Student: The target is a BrnT family toxin from an Acidobacteriota bacterium: MFRWDESKREKVIAEHGVDFAGIEDVFDDPFGVYYDDFNHSGEEMRYAVIGKTARYGLVILIFSAQGEEIRFITARRAEKWMVKKYERQRKRY

The starting binder is a nanobody, numbered sequentially along its chain: QVQLVESGGGLVQAGASLRLSCAASGSVSYSPLNLMGWYRQAPGKQRELVAAISALRGNTNYADSVKGRFTISRDRAKNMVYLQMNSLKPEDTAVYYCNFQEYSGGLREHSWGQGTQVTVSS

This is the structural model for those sequences.
Amino acid sequence: MFRWDESKREKVIAEHGVDFAGIEDVFDDPFGVYYDDFNHSGEEMRYAVIGKTARYGLVILIFSAQGEEIRFITARRAEKWMVKKYERQRKRY
Amino acid sequence: QVQLVESGGGLVQAGASLRLSCAASGSVSYSPLNLMGWYRQAPGKQRELVAAISALRGNTNYADSVKGRFTISRDRAKNMVYLQMNSLKPEDTAVYYCNFQEYSGGLREHSWGQGTQVTVSS
Repeated sequence: MFRWDESKREKVIAEHGVDFAGIEDVFDDPFGVYYDDFNHSGEEMRYAVIGKTARYGLVILIFSAQGEEIRFITARRAEKWMVKKYERQRKRY
Repeated sequence: QVQLVESGGGLVQAGASLRLSCAASGSVSYSPLNLMGWYRQAPGKQRELVAAISALRGNTNYADSVKGRFTISRDRAKNMVYLQMNSLKPEDTAVYYCNFQEYSGGLREHSWGQGTQVTVSS
């Protein structure tokens, strides 16, 4: 279901203060803003979601999806421009 | 494609309850990225979220205006989504739309039902 590399999880905690285990609810946000990661290379498609989490508020999560497996690649709290984009979409609904 | 058909709308007095049902058919997927929900649109207003539920995990989100009064649920085996609406107010008057959000290939796609009218008289 949801998966990640534990060494990457530890790096993201250290560098961004965000724990992958604490952000799975980002996908429950009906106002989540999704992007293709067109700058990816290799064999795996990467995507981004900007969405709300209970623990961290608004985050951006980079992930890959293959079948029903969702692999977390990196995450951090949303920057100011991401917050504005998210709030603009939310006001449409 | 997912097809959605709502039922259960009607005219009621303030304080009453209604239960809306949504039958989903076609390629319904219970992926962790998919959401089911109810939106509403009153005359002259934009369509707004009422409630959402994650298709696989069953986690819920509600608009502030309906918290504590409305409950979303789904029956995965029957491909049904429900909205229990209690303590109805005239402000709840709207066309209610069932919604399915599917994430596929970097896109968030919405499927909508045709809507069911809910009218709450004072």

How does it sit?

Tutor: In CDR1, Leu33 rests on target Phe27, Phe63 and Ile70, and Leu35 on Asp28 and Pro30. CDR2 surrounds the target's Asp28 with polar side chains, while CDR3 lies against target Tyr34, Tyr47 and Phe63. Framework Leu49 covers target Pro30 and Phe31. These structures, and every change in binding we discuss, come from computation rather than measurement.

Student: What does the swap Tyr103His do? The binder's CDR3 tyrosine touches target Tyr34, Tyr47 and Phe63.

Tutor: It is expected to help, and this variant becomes the running best. Histidine keeps Tyr34 and Tyr47 but lets go of Phe63, while binder Arg57 gains a salt bridge to target Glu24. Tyrosine may be slightly too long for this spot.

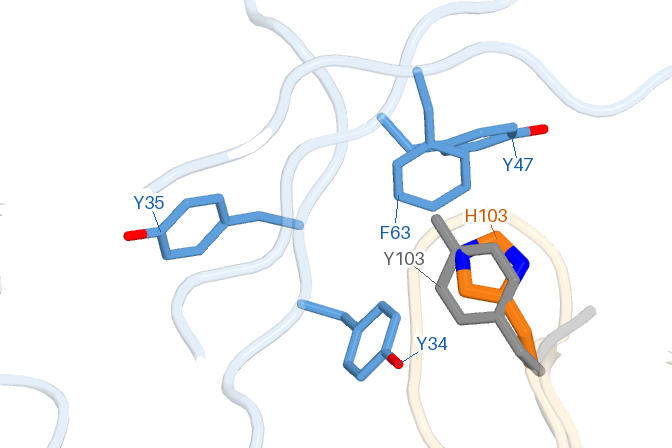
Tyr103His with target Tyr34, Tyr35, Tyr47 and Phe63; close-ups show the old side chain in gray, the new in orange and the target in blue. In every panel, a dashed line is a polar contact in that particular model; the description keeps to bonds found in a majority of the models.

Student: And Pro32Asp, in CDR1, where the proline lies against target Phe2?

Tutor: Computed binding goes down, so proline stays. Aspartate still touches Phe2 and hydrogen-bonds to the backbone of target Met1, but the Arg57 bridge to Glu24 disappears, as do contacts with target Tyr93 and Pro30. A charge probably suits this greasy neighborhood poorly.

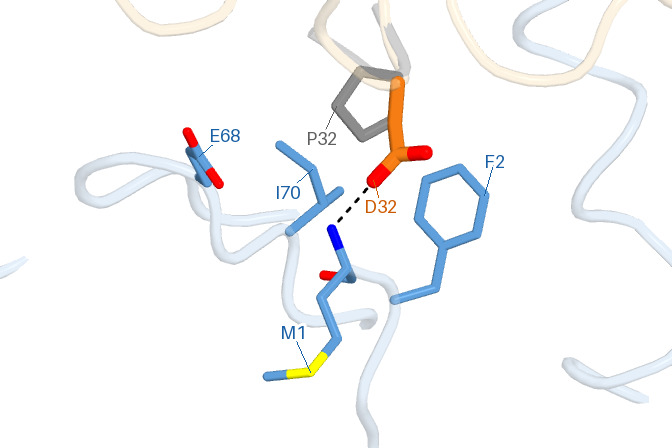
Pro32Asp near target Met1, Phe2, Glu68 and Ile70.

Student: Take Leu35Ile, Ser54Arg and Asn61His together. Leu35 sits on target Asp28 and Pro30. In CDR2, Ser54 grazes Asp28, and Asn61 bonds to its backbone and touches Pro30.

Tutor: Computed binding falls sharply, and the swaps are discarded. The nanobody has no reliable placement, so there are no new contacts to read. Crowding around Asp28 is plausible, but no single swap can be blamed.

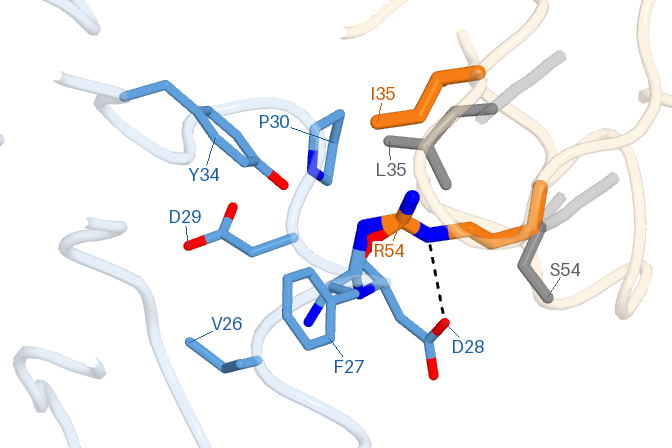
Leu35Ile and Ser54Arg beside the target stretch from Val26 to Pro30.

Student: What about Leu33Gln, Leu35Pro and Ser54Arg? Leu33 is the one on target Phe27, Phe63 and Ile70, with the others by Asp28.

Tutor: That is expected to hurt badly and is also dropped. Again the binding position is uncertain. Glutamine brings a polar group to a hydrophobic patch, and proline could distort the backbone. Arg54 is common to both triple variants, which makes it a suspect without isolating it.

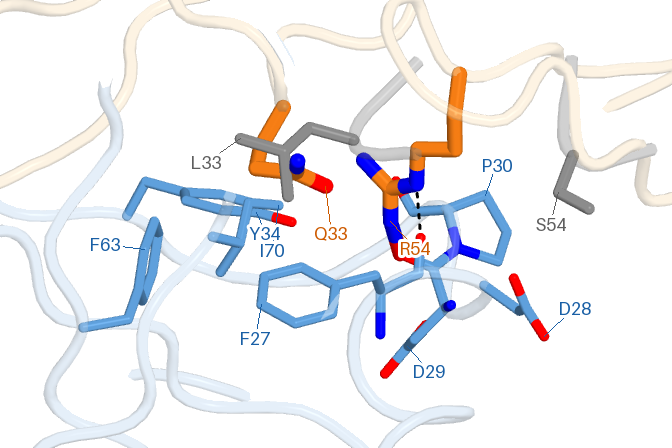
Leu33Gln and Ser54Arg with target Phe27, Asp28, Phe63 and Ile70.

Student: How does Arg57Phe fare? This CDR2 arginine touches target Phe2, bonds to the Glu24 backbone, and forms salt bridges with Glu24 and Asp28.

Tutor: Computed binding goes far down, so arginine remains. Phenylalanine finds no lasting contact with the target, despite Phe2 nearby. The position seems to need a long, positive side chain that reaches the acidic helix.

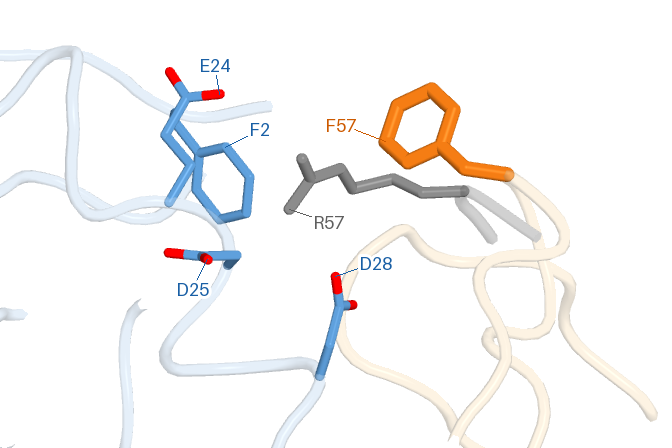
Arg57Phe with target Phe2, Glu24, Asp25 and Asp28.

Student: And Ser54Asn, replacing the serine that only brushes target Asp28?

Tutor: Computed binding goes up, and Asn54 joins His103 in the running best. The asparagine hydrogen-bonds to Asp28. Its amide likely reaches a carboxylate that serine is too short to engage, while adding little bulk.

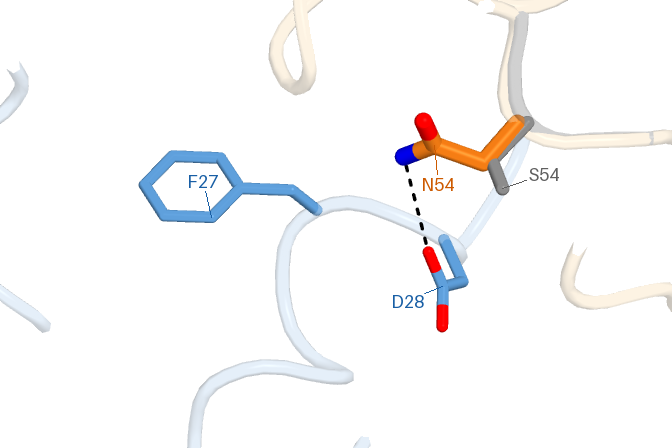
Ser54Asn beside target Phe27 and Asp28.

Student: Consider Pro32Ala, His103Phe and Leu107Val. Here Pro32 touches target Phe2 and Ile70, His103 touches Tyr34 and Tyr47, and Leu107 in CDR3 has no stable contact.

Tutor: The set is expected to help, and all of it carries into the running best. Ala32 keeps Phe2, Phe103 adds Phe63 to the tyrosine contacts, and Val107 skims Tyr34. Binder Arg108 also gains hydrogen bonds to the backbone of target Phe27 and Asp29. A nonpolar ring filling the aromatic patch is an attractive explanation, but the credit belongs to the group.

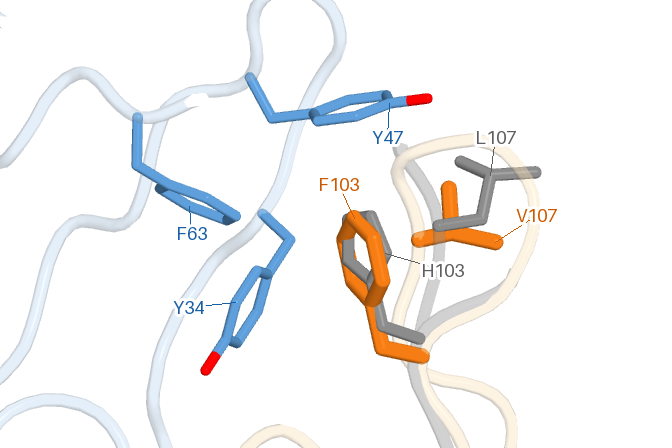
His103Phe and Leu107Val with target Tyr34, Tyr47 and Phe63.

Student: What happens with Phe103Tyr, given that the phenylalanine lies on target Tyr34, Tyr47 and Phe63?

Tutor: Computed binding goes down, and Phe103 is kept. Tyrosine touches the same residues, yet Arg108 loses those new bonds, and binder Gly106 loses its backbone pairing with target Tyr35. The only chemical difference is a hydroxyl, which probably fits poorly and nudges CDR3 out of place. That agrees with histidine's advantage over tyrosine.

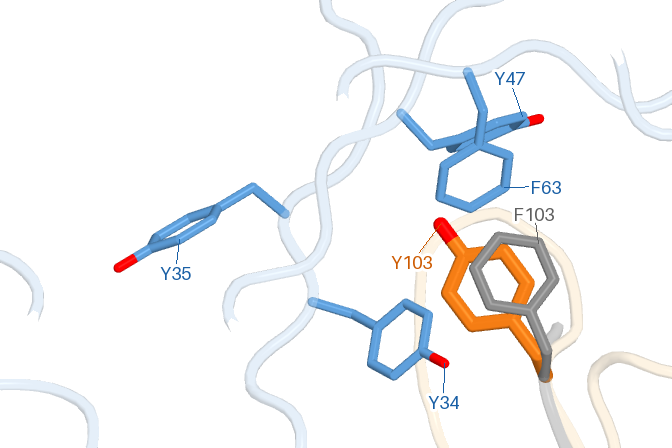
Phe103Tyr among target Tyr34, Tyr35, Tyr47 and Phe63.

Student: And Asn54Tyr, where asparagine hydrogen-bonds to target Asp28?

Tutor: It is expected to hurt a great deal, so Asn54 stays. No trustworthy arrangement of the complex emerges. The site probably lacks room for a large side chain, which would also fit both variants containing Arg54.

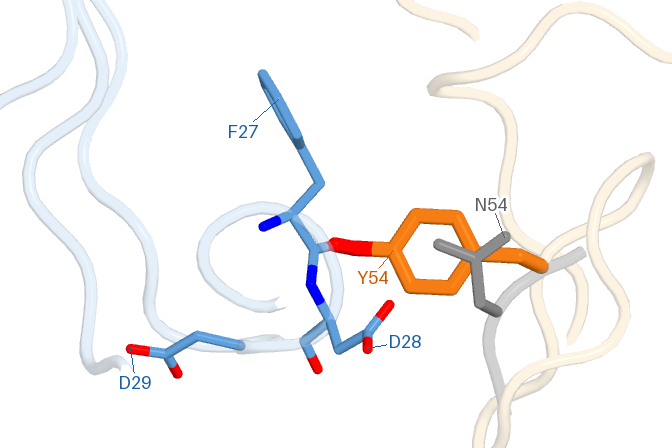
Asn54Tyr by target Phe27, Asp28 and Asp29.

Student: How about Ala52Ile, Arg57Asp and Asn59Ile, all in CDR2? Ala52 touches target Pro30, Arg57 meets Phe2 and Glu24, and Asn59 rests on Asp28 and bonds to it.

Tutor: Computed binding drops steeply, and none is retained. Ile52 still touches Pro30, but Asp57 puts negative charge near Asp28, and Ile59 touches Asp28 without a hydrogen bond. Binder Asn61, Gln101 and Gly106 also lose their bonds to the target backbone. Charge repulsion and lost polar partners likely both contribute, though their shares are unknown.

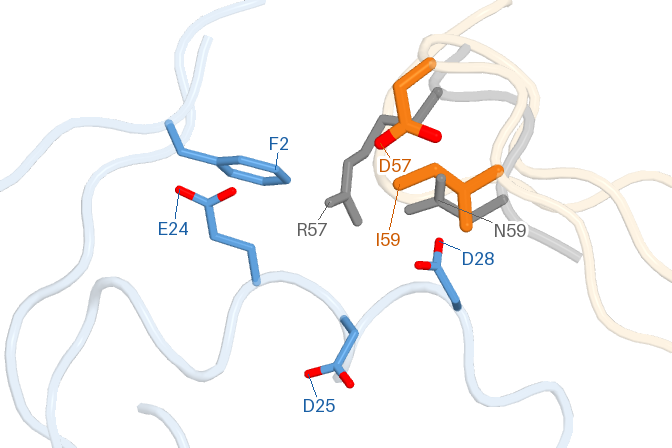
Arg57Asp and Asn59Ile with target Phe2, Glu24, Asp25 and Asp28.

Student: What of Gly105Arg? That CDR3 glycine makes only glancing contact with target Asp36 and Tyr47.

Tutor: Computed binding is about unchanged, so glycine stays. Arginine is just as loosely engaged and forms no salt bridge with Asp36. Merely placing a positive charge near an acid seems insufficient.

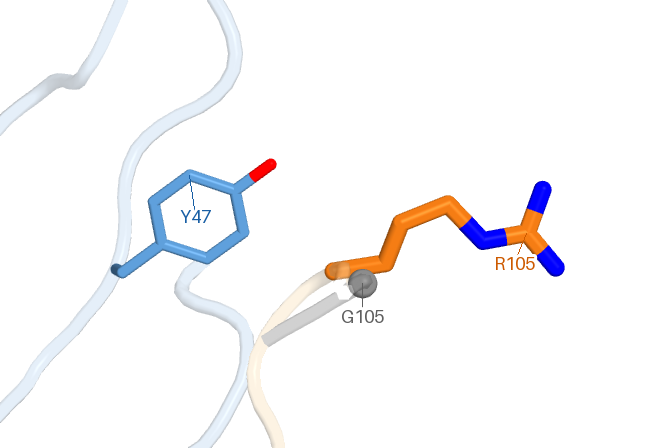
Gly105Arg near target Tyr47.

Student: And its neighbor, Gly106Tyr? The glycine pairs backbone to backbone with target Tyr35.

Tutor: That is expected to make little difference, and the running best stands. Tyrosine lies against target Tyr35 and Asp36, but the backbone bond is gone. The new packing may roughly pay for that loss.

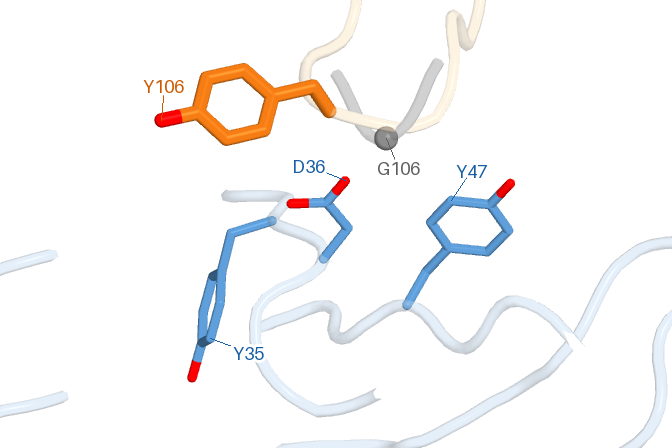
Gly106Tyr with target Tyr35, Asp36 and Tyr47.

Student: Suppose we combine Leu35Ile, Phe103Leu and Gly105Lys. Leu35 covers target Asp28 and Pro30, Phe103 meets Tyr34, Tyr47 and Phe63, and Gly105 brushes Asp36 and Tyr47.

Tutor: Computed binding holds roughly level, and the swaps are not adopted. Each new residue keeps its predecessor's partners. Binder Asn54 gains a bond to the target's Phe27 backbone and Arg57 settles against Asp28, while Arg108 loses its bonds to Phe27 and Asp29. Other hydrophobic shapes appear tolerable at 35 and 103, so Ile35 alone is unlikely to explain the earlier loss alongside Arg54 and His61.

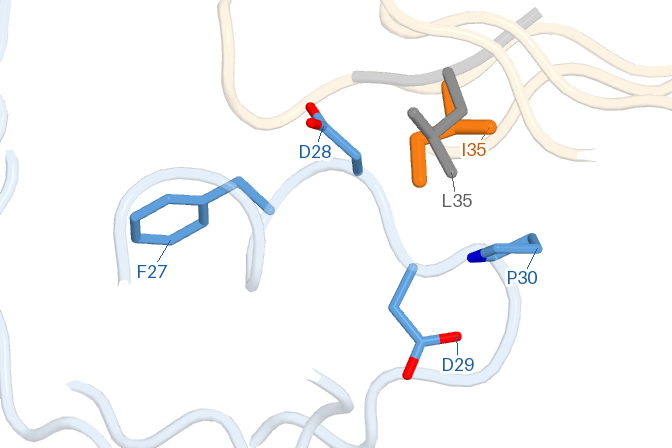
Leu35Ile beside target Phe27, Asp28, Asp29 and Pro30.

Student: What about Ala32Pro, Asn54Ser and Val107Ile? Ala32 touches target Phe2, Asn54 bonds to Asp28, and Val107 skims Tyr34.

Tutor: They are expected to hurt, so the running best is unchanged. Pro32 and Ile107 make much the same contacts, but Ser54 loses the hydrogen bond, and Gly106 unpairs from target Tyr35. Serine is a likely contributor, since the opposite swap alone raises computed binding.

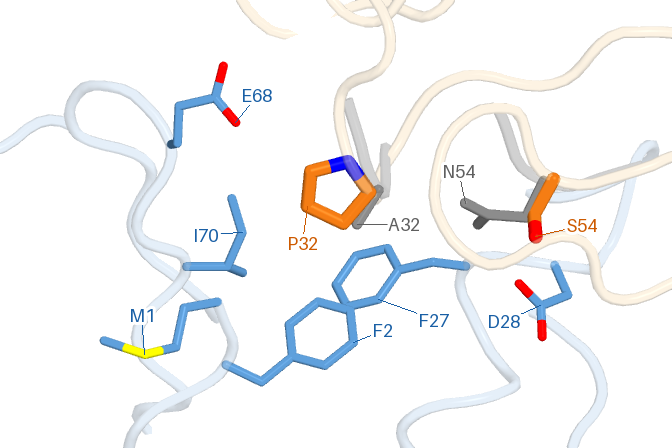
Ala32Pro and Asn54Ser with target Phe2, Phe27, Asp28 and Ile70.

Student: And Val107Ile by itself, at that light contact with target Tyr34?

Tutor: Computed binding hardly moves, and valine stays. Isoleucine also just skims Tyr34. This suggests the preceding loss comes mainly from position 32, position 54 or both.

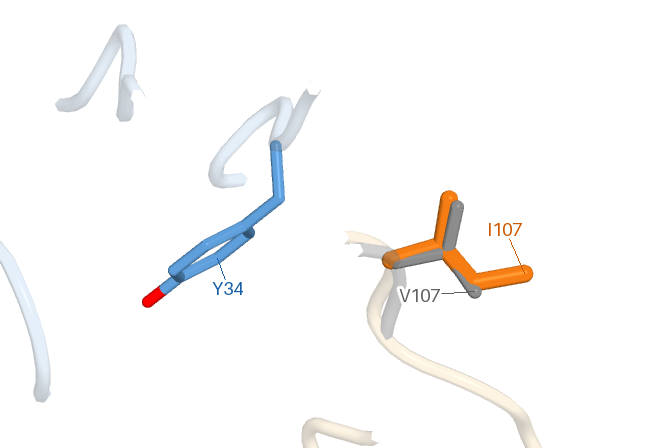
Val107Ile next to target Tyr34.

Student: What does Asn59His do? The asparagine rests on target Asp28 and hydrogen-bonds to it.

Tutor: No real change in binding is expected, so asparagine is kept. Histidine preserves both the packing and the bond, suggesting that either donor can serve.

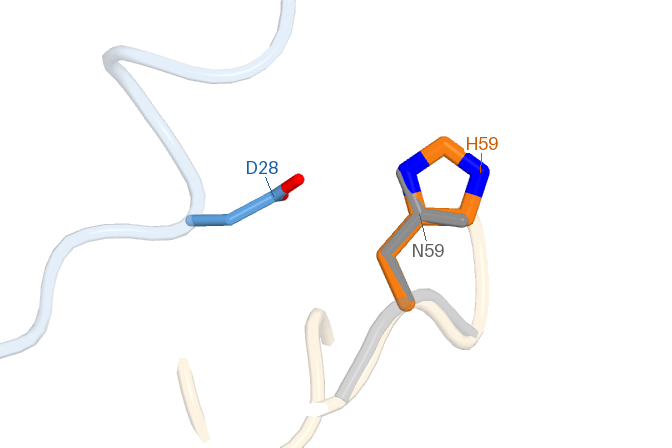
Asn59His beside target Asp28.

Student: Which design is best overall?

Tutor: The one carrying Pro32Ala, Ser54Asn, Tyr103Phe and Leu107Val relative to the start. Its computed binding is far better, and its interface is predicted with confidence.

Its sequence is: QVQLVESGGGLVQAGASLRLSCAASGSVSYSALNLMGWYRQAPGKQRELVAAINALRGNTNYADSVKGRFTISRDRAKNMVYLQMNSLKPEDTAVYYCNFQEFSGGVREHSWGQGTQVTVSS

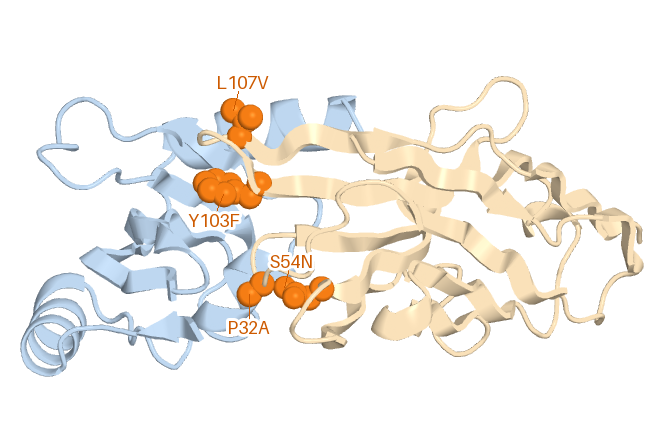
The final complex, with the target pale blue, the binder pale orange and side chains that differ from the start as orange spheres.

Student: So what does this target want from a binder?

Tutor: The predictions favor polar partners for its acidic helix. Target Asp28 takes hydrogen bonds from a compact Asn54 and from asparagine or histidine at binder position 59, with Asn61 holding its backbone. Target Glu24 pairs with the positive Arg57.

Beside that, they favor nonpolar packing: phenylalanine at 103 against target Tyr34, Tyr47 and Phe63, with leucine tolerated in one combination. Binder Leu33 on target Phe27, Phe63 and Ile70, and Leu35 and Leu49 around Pro30, persist too, though none is tested alone. Binder Gln101, Gly106 and Arg108 fasten CDR3 to the target backbone, while the swaps tried at 105 and 106, and isoleucine at 107, offer no predicted gain.

They disfavor bulk at 54, losing the positive charge at 57, aspartate at 32 and tyrosine's hydroxyl at 103.